# Varying an antibody Fv against YcnE

Our target is the putative monooxygenase YcnE from Bacillus: MIVLQAYIKVKPEKREEFLSEAQSLVQHSRAEEGNAQYDLFEKVGEENTFVMLEKWKDEAAMKFHNETAHFQGFVAKGKELLSAPLDVVRTELSE

Here is our starting Fv, numbered sequentially along each chain: VH: QITLKESGPTLVKPTQTLTLTCTFSGFSDSTTNIDISWIRQPPGKALEWLASILWDDLELYNPSLKSRLTVTKDTSKNQVVLTMTNMDPVDTATYYCARVRLLELDYWGQGTLVTVSS VL: DIQMTQSPSSLSTSVGDRVTITCRASQDISDAVAWYQQKPGKAPKLLIYDASTLQSGVASRFSGSGSGTDFTFTISSLQPEDVATYFCQQGKSLHFTFGQGTKLEIK

The two are predicted to dock like this:
């Protein structure tokens, strides 16, 4: 099981576009067979700072996800929407 | 201090496979992943993007060269490796690795000149 | 893929002159343009991103403007150390493409 915490800082003027794009990304990502969790949270008291909490069954599931149109489309839009690059923490759970 | 350095052979024969290694250092390692692109420049000519490998191991390739390219990343060694098959004299170029940040290339290696000759 | 057409291909001018280089994208890329300086025998250096934002540590005589398909890079007052090839790059798609470059020389 692979857990990702992707920290996201959004340009204030792009907040609504980001939320729309993120909702689509969440919906499509949760539909992938290898996805166990895909949830977007906003930091209380720090507007436009988010974390995407992701859980993937294995490396193959993540590779499949990374090649989807919904993921690649979101990555390409990151230049327009984000004020900083993603900051991602990866944890592997031994099972 | 972020640095990137290309290493590999400087001379290859036609039809051989080129393998180049990009070694990077000086990046924050606690929470930030590294995105790397390979770019080449034939002598006196324009830059050409070859491939990228992103923090999540997403591999992207120039469509005109995709069948010849493979990019891999070993974070434990701070290395990204480019493999290019079936080298030809027209592939003679300086090869660079560079860090991708928000789809810009903000740090570049010095480059390595690869000559493809009989 | 998105093509970047850069002009002029070369330019010769005097110290203190204003320099203007243009790039045109084959489609709307919003402000997703970067400008690089490559001195002879050296790797490229990022000067400007998002069409108009200076990279940290870059001299204020460098500037950029534009949106959509037409972009301009300007050196307000040419210095001797600015002799280089300059090129643009689109960052709208994950498949990066570059302009062919502008070789800048001093008369």
């Amino acid at each position: 099981m692979i857990v990702l915490q992707a920290y996201i800082k959004v340009k204030p003027e792009k907040r609504e576009e980001f939320l729309s794009e993120a909702q689509s990304l969440v919906q499509h990502s949760r539909a992938e067979e290898g996805n166990a969790q895909y949830d977007l949270f906003e930091k209380v008291g720090e507007e436009n700072t988010f974390v995407m909490l992701e859980k993937w069954k294995d490396e193959a599931a993540m590779k499949f996800h990374n090649e989807t149109a919904h993921f690649q489309g979101f990555v390409a839009k990151g230049k327009e929407l984000l004020s900083a690059p993603l900051d991602v923490v990866r944890t592997e759970l031994s099972e | 201090q972020i640095t990137l350095k290309e290493s590999g052979p400087t001379l290859v024969k036609p039809t051989q496979t080129l393998t180049l290694t990009c070694t990077f250092s000086g990046f924050s390692d606690s929470t930030t992943n590294i995105d790397i692109s390979w770019i080449r420049q034939p002598p006196g000519k324009a830059l050409e993007w070859l491939a990228s490998i992103l923090w999540d191991d997403l591999e992207l390739y120039n469509p005109s060269l995709k069948s010849r390219l493979t990019v891999t990343k070993d974070t434990s060694k701070n290395q990204v490796v480019l493999t290019m098959t079936n080298m030809d004299p027209v592939d003679t170029a300086t090869y660079y690795c560079a860090r991708v940040r928000l789809l810009e290339l903000d740090y570049w290696g010095q480059g390595t000149l690869v000559t493809v000759s009989s | 893929d998105i093509q970047m057409t850069q002009s002029p291909s070369s330019l010769s001018t005097s110290v203190g002159d204003r320099v203007t280089i243009t790039c045109r994208a084959s489609q709307d890329i919003s402000d997703a343009v970067a400008w690089y300086q490559q001195k002879p025998g050296k790797a490229p250096k990022l000067l400007i991103y998002d069409a108009s934002t200076l990279q940290s540590g870059v001299a204020s005589r460098f500037s950029g403007s534009g949106s959509g398909t037409d972009f301009t890079f300007t050196i307000s007052s040419l210095q001797p150390e600015d002799v280089a090839t300059y090129f643009c790059q689109q960052g709208k798609s994950l498949h990066f493409t570059f302009g062919q470059g502008t070789k800048l020389e001093i008369k």

Every structure and every effect on binding is a computed prediction, not a measurement.

## Heavy R to Y at position 101

We begin in CDR-H3, where heavy R101 rests against target P85. Grafting Y onto this position greatly loosens the predicted grip. No reliable pose emerges, so we can only suspect that a rigid ring fits poorly where a flexible chain lay.

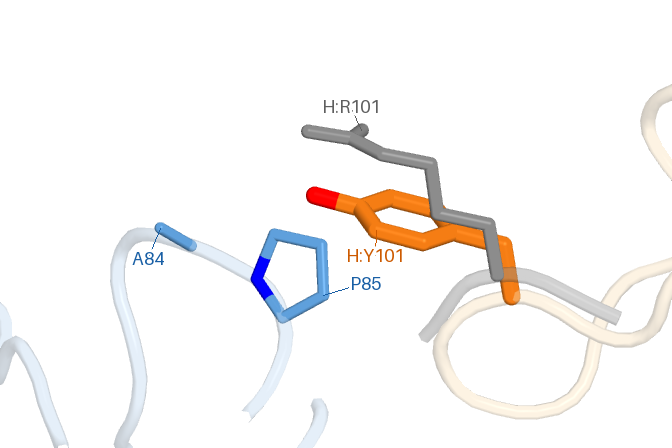
Heavy R to Y at position 101 near target A84 and P85, with the old side chain gray, the new one orange and target residues blue. These views use one predicted model apiece and draw its polar contacts as dashes; the text counts only contacts that most of the models share.

## Heavy R to D at position 101

Now the same arginine beside target P85 becomes D. This sharply reduces predicted binding, and the pose is again uncertain. Both replacements give up arginine's long, flexible chain and positive charge, and either could matter.

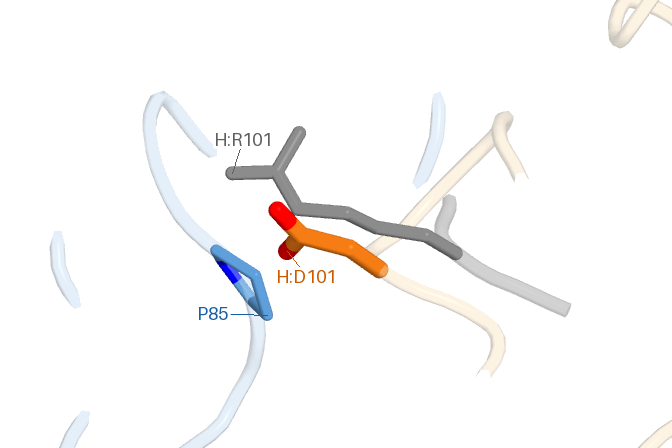
Heavy R to D at position 101, with target P85.

## Heavy L to G at position 103

Nearby, heavy L103 lies against target K79. With G here, the expected strength of binding shrinks. The mutant cannot be placed with confidence, but glycine plausibly uncovers the lysine's hydrocarbon stem and makes the loop floppier.

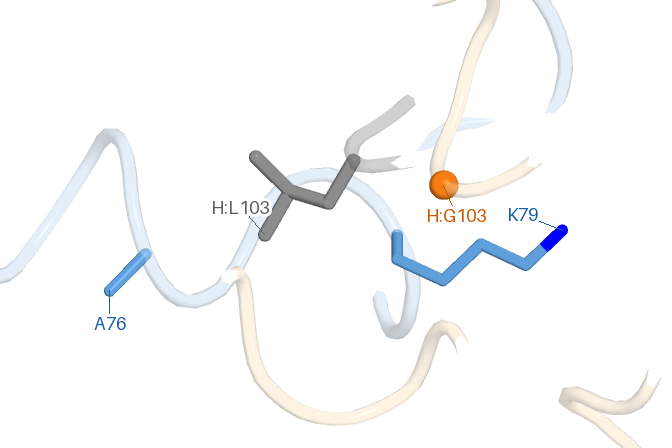
Heavy L to G at position 103, with target A76 and K79.

## Heavy E to Y at position 104

Heavy E104 forms a salt bridge with target K79. The computed consequence of substituting Y is a large loss of binding. We have no trustworthy pose, though trading a complementary charge for a bulky neutral ring is a likely cause.

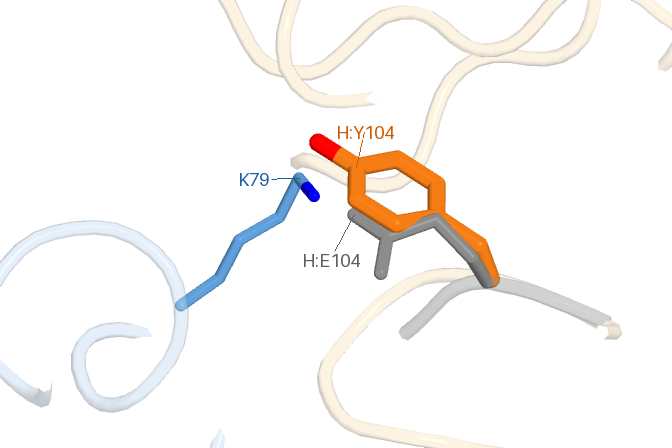
Heavy E to Y at position 104, laid onto the earlier pose, with target K79.

## Heavy L to M at position 58

In CDR-H2, heavy L58 touches target helix residues N66 and Q72. The M mutant may well bind far less tightly than the running best, and its predicted placement is uncertain. Both side chains are hydrophobic, so perhaps the helix prefers a compact, branched shape.

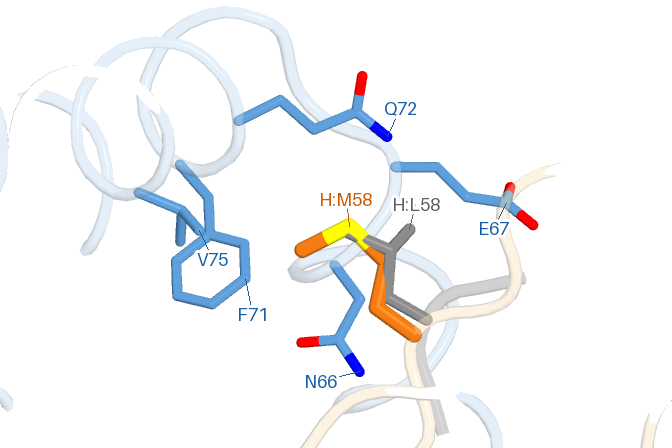
Heavy L to M at position 58, with target N66, F71 and Q72.

## Light A to S at position 32

In CDR-L1, light A32 sits against target K79. With S, modelled binding persists about unchanged. Serine keeps the same contact, and its hydroxyl apparently adds little. Our starting design remains the running best.

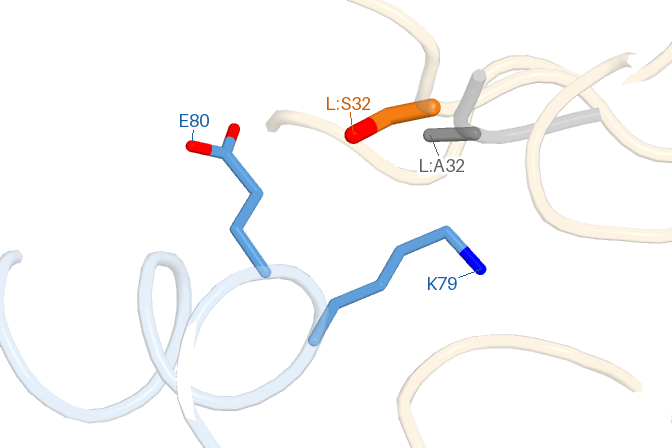
Light A to S at position 32, with target K79 and E80.

## Light A to L at position 32

Take that alanine beside target K79 again. Grafting L in its place improves the predicted grip, and this mutant becomes the running best.

The leucine meets target E80, and the pose shifts. Heavy D35 takes over the salt bridge to target K79 from heavy E104, and heavy L54 also reaches that lysine. Heavy N33 moves its hydrogen bond from the backbone of target V88 to that of L86, while heavy D56 loses its backbone bond to target N66. Added nonpolar surface may help, but we cannot separate it from the rearrangement.

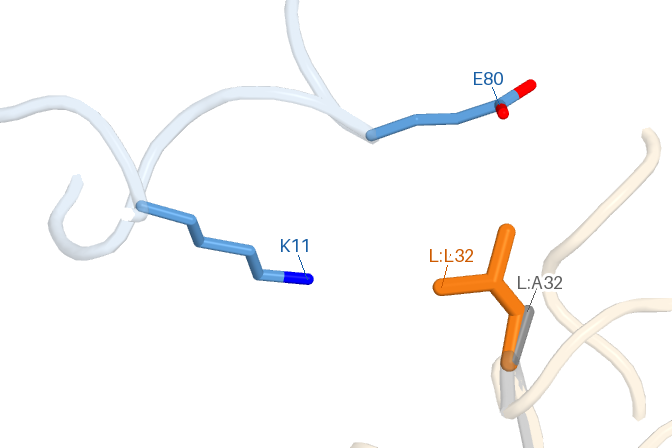
Light A to L at position 32, with target K11 and E80 and the old binder laid onto the new pose.

## Heavy D to T at position 35 and L to K at position 103

Heavy D35 now pairs with target K79, and heavy L103 touches target K79 and E80. Making them T and K, respectively, greatly reduces expected binding and leaves no dependable pose. Removing an acid and adding a base near a lysine both look unfavorable, but we cannot divide the blame.

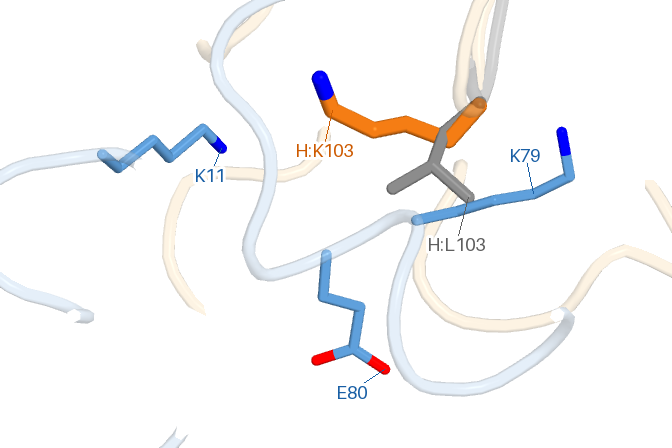
Heavy L to K at position 103, laid onto the earlier pose, with target K11, K79 and E80.

## Heavy S to A at position 30 and L to I at position 58

Heavy S30 grazes target V88, and heavy L58 contacts target Q72. With A and I there, predicted binding holds about steady, and we keep the running best. The alanine brushes target D87, the isoleucine adds target V75, and heavy L54 leaves target K79. Small gains and losses may cancel.

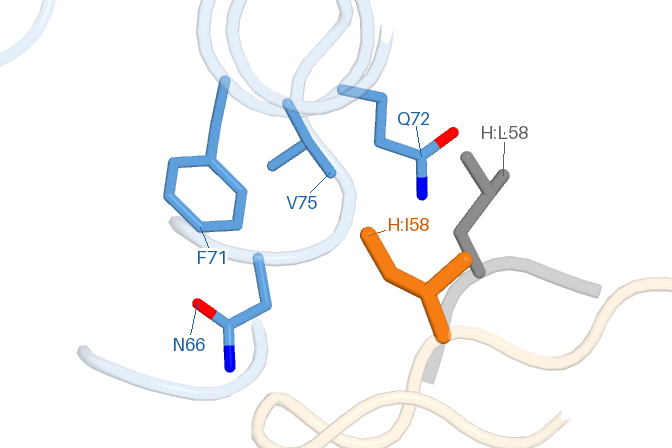
Heavy L to I at position 58, with target N66, F71, Q72 and V75.

## Light G to T at position 91

Light G91, in CDR-L3, has no consistent contact with the target. Substituting T brings a large predicted loss of binding, with no settled pose. The contacts do not explain this result.

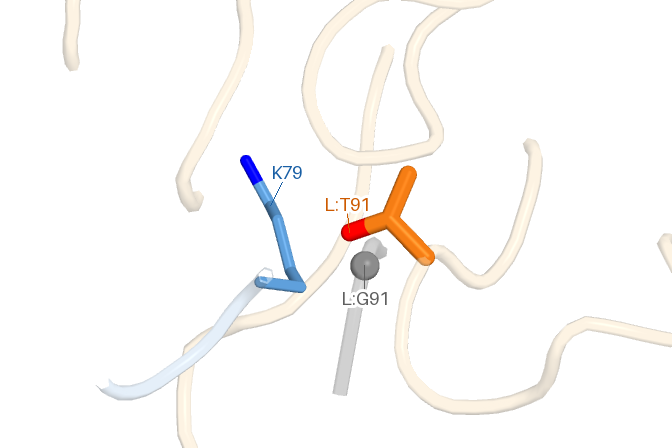
Light G to T at position 91, with target K79.

## Heavy W to P at position 55 and D to M at position 56

Heavy W55 lies on target F71 and L86, and heavy D56 on target N66, F71 and V75. The mutant carrying P and M is predicted to bind more tightly, and becomes the running best.

The pose shifts again. Proline retains target L86, while methionine reaches target L4, F71 and V88 and makes a backbone hydrogen bond to N66. Heavy L58 gains target N66 and F71, heavy N33 returns to the backbone of target V88, and heavy D35 and L54 release target K79. Methionine probably suits this hydrophobic patch better than an acid does, though the gain belongs to the pair.

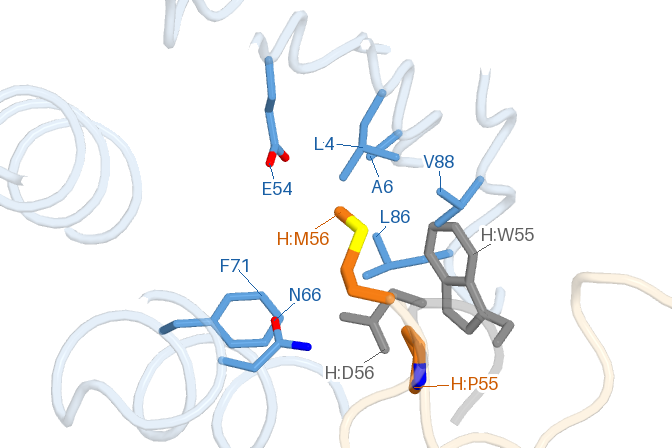
Heavy W to P at position 55 and D to M at position 56, with target L4, N66, F71, L86 and V88 and the old binder laid onto the new pose.

## Heavy M to N at position 56

That methionine, against target L4, F71 and V88, now becomes N. Relative to the running best, computed binding deteriorates sharply.

Asparagine keeps the backbone bond and target F71 but misses L4 and V88. Heavy P55 loses target L86, heavy D35 replaces heavy E104 at target K79, and heavy R101 and L102 pick up target S83 and L82, respectively. With the proline still present, this suggests that methionine's nonpolar reach matters.

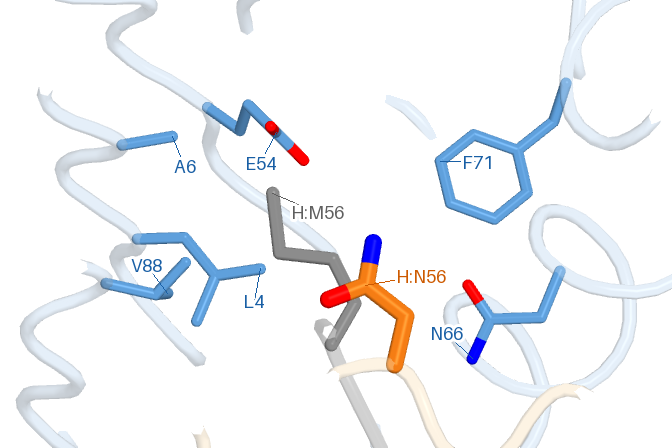
Heavy M to N at position 56, with target L4, N66, F71 and V88.

## Light G to T at position 91, with heavy P55 and M56

In the current running best, light G91 just brushes target K79. Grafting T onto this background improves the predicted grip, and we carry it forward.

Threonine also only skims that lysine. Heavy E104 loses packing there while keeping its salt bridge, and light K92 loses its bridge to target E80, so the contacts do not account for the gain. Notice that this substitution fares very badly before the CDR-H2 changes. Perhaps their shifted pose accommodates it.

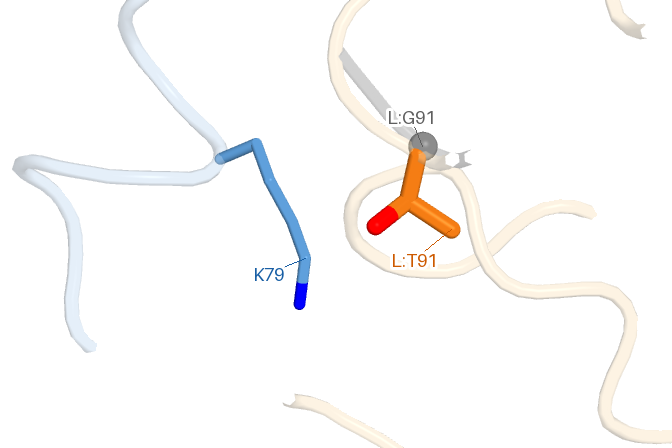
Light G to T at position 91, with target K79.

## Heavy E to W at position 59 and L to K at position 102

Heavy E59 scarcely reaches target K63, while heavy L102 covers target A84 and P85. Changing them to W and K greatly reduces modelled binding, and the pose is unresolved. A charge on that nonpolar loop patch could be costly, but so could the bulky tryptophan.

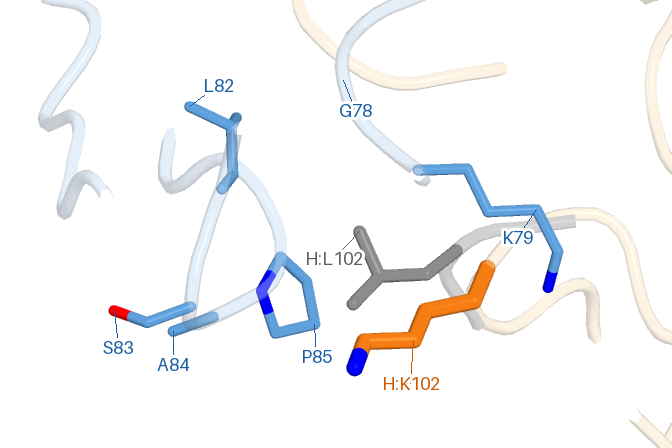
Heavy L to K at position 102, with target K79, A84 and P85.

## Light L to R at position 32

Light L32 lies along target K79 and E80. For the R mutant, predicted binding strength shrinks drastically. Arginine keeps target K79 but loses E80, where you might expect a salt bridge. Repulsion from the lysine is a reasonable guess.

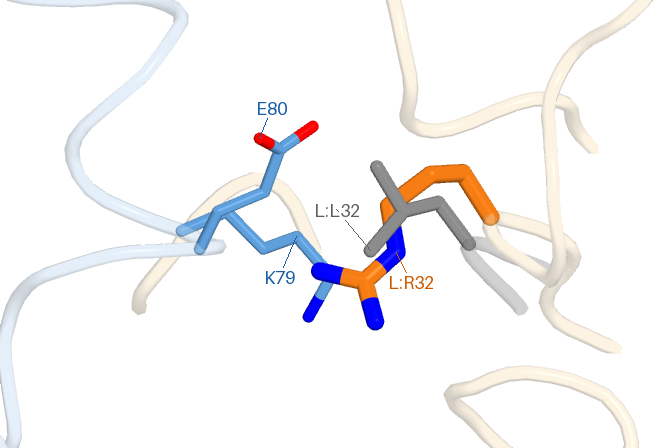
Light L to R at position 32, with target K79 and E80.

## Heavy T to A at position 32 and L to I at position 58

Heavy T32 grazes target V88, and heavy L58 touches target N66, F71 and Q72. The expected consequence of substituting A and I is a loss of binding. Alanine makes no lasting contact, isoleucine adds target V75, and heavy P55 moves from target L86 to V75. Weaker contact with the target's L86 to V88 stretch may be the cost, but neither substitution is isolated.

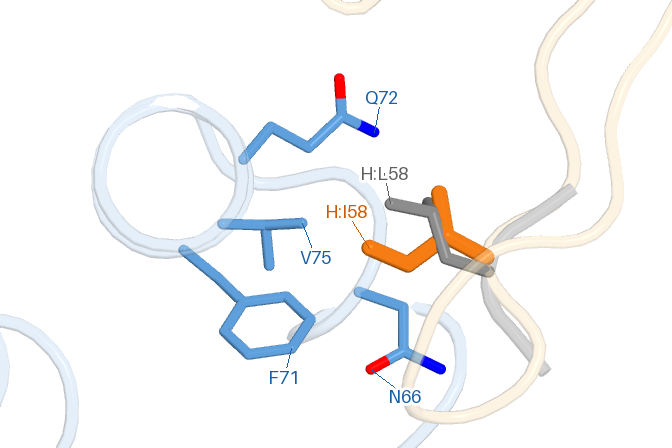
Heavy L to I at position 58, with target N66, F71, Q72 and V75.

## Heavy T to V at position 31

In CDR-H1, heavy T31 touches and hydrogen-bonds to target D87. The V mutant is predicted to bind about as tightly as the running best, which we retain. Valine lacks the hydroxyl and loses the contact, suggesting that this bond contributes little.

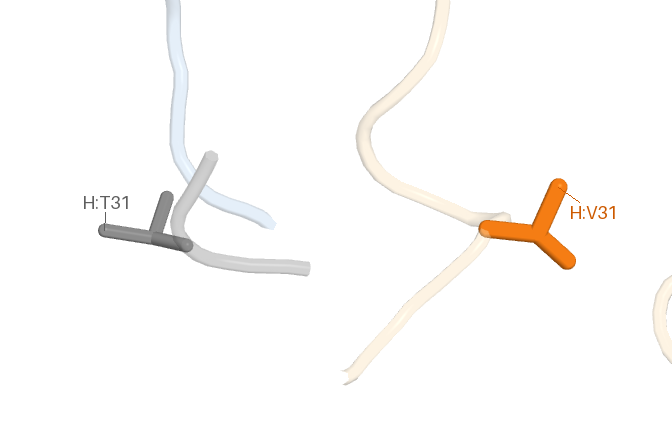
Heavy T to V at position 31, with the old binder laid onto the new pose.

## What YcnE wants from a binder

Our overall best carries heavy W to P at position 55 and D to M at position 56, plus light A to L at position 32 and G to T at position 91. It is predicted to bind far better than the start, with a confidently modelled interface.

Here is its sequence: VH: QITLKESGPTLVKPTQTLTLTCTFSGFSDSTTNIDISWIRQPPGKALEWLASILPMDLELYNPSLKSRLTVTKDTSKNQVVLTMTNMDPVDTATYYCARVRLLELDYWGQGTLVTVSS VL: DIQMTQSPSSLSTSVGDRVTITCRASQDISDLVAWYQQKPGKAPKLLIYDASTLQSGVASRFSGSGSGTDFTFTISSLQPEDVATYFCQQTKSLHFTFGQGTKLEIK

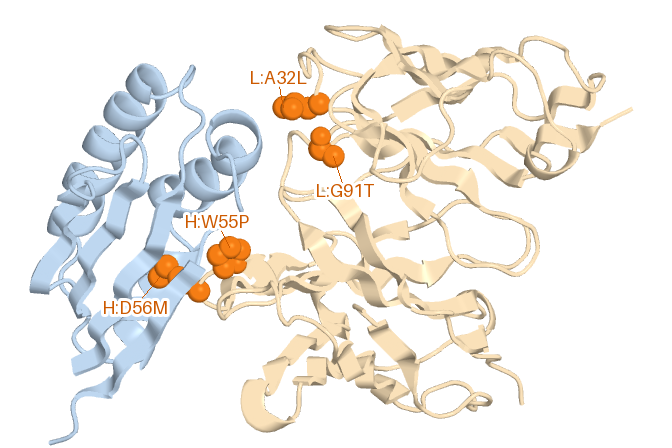
The whole final complex, with the target pale blue, the binder pale orange and side chains that differ from the start as orange spheres.

The predictions favor a long hydrophobic side chain at heavy 56, reaching target L4, F71 and V88, with proline at heavy 55 and leucine at heavy 58 alongside. They favor keeping heavy R101 and L102 against the target loop around P85.

Around target K79, they favor both acids and nonpolar packing: heavy E104 and light D50 supply salt bridges, while heavy L103 and light L32 lie against the lysine. Heavy N33 bonds to the backbone of target V88 and light L94 rests on the helix, though neither is varied here. The hydrogen bond from heavy T31 looks dispensable.

The predictions argue against new positive charge near target K79, a short polar residue at heavy 56, methionine at heavy 58, tyrosine or aspartate at heavy 101, glycine at heavy 103 and tyrosine at heavy 104. They favor threonine at light 91 only once the CDR-H2 pair is in place, so judge each substitution in the background that will carry it.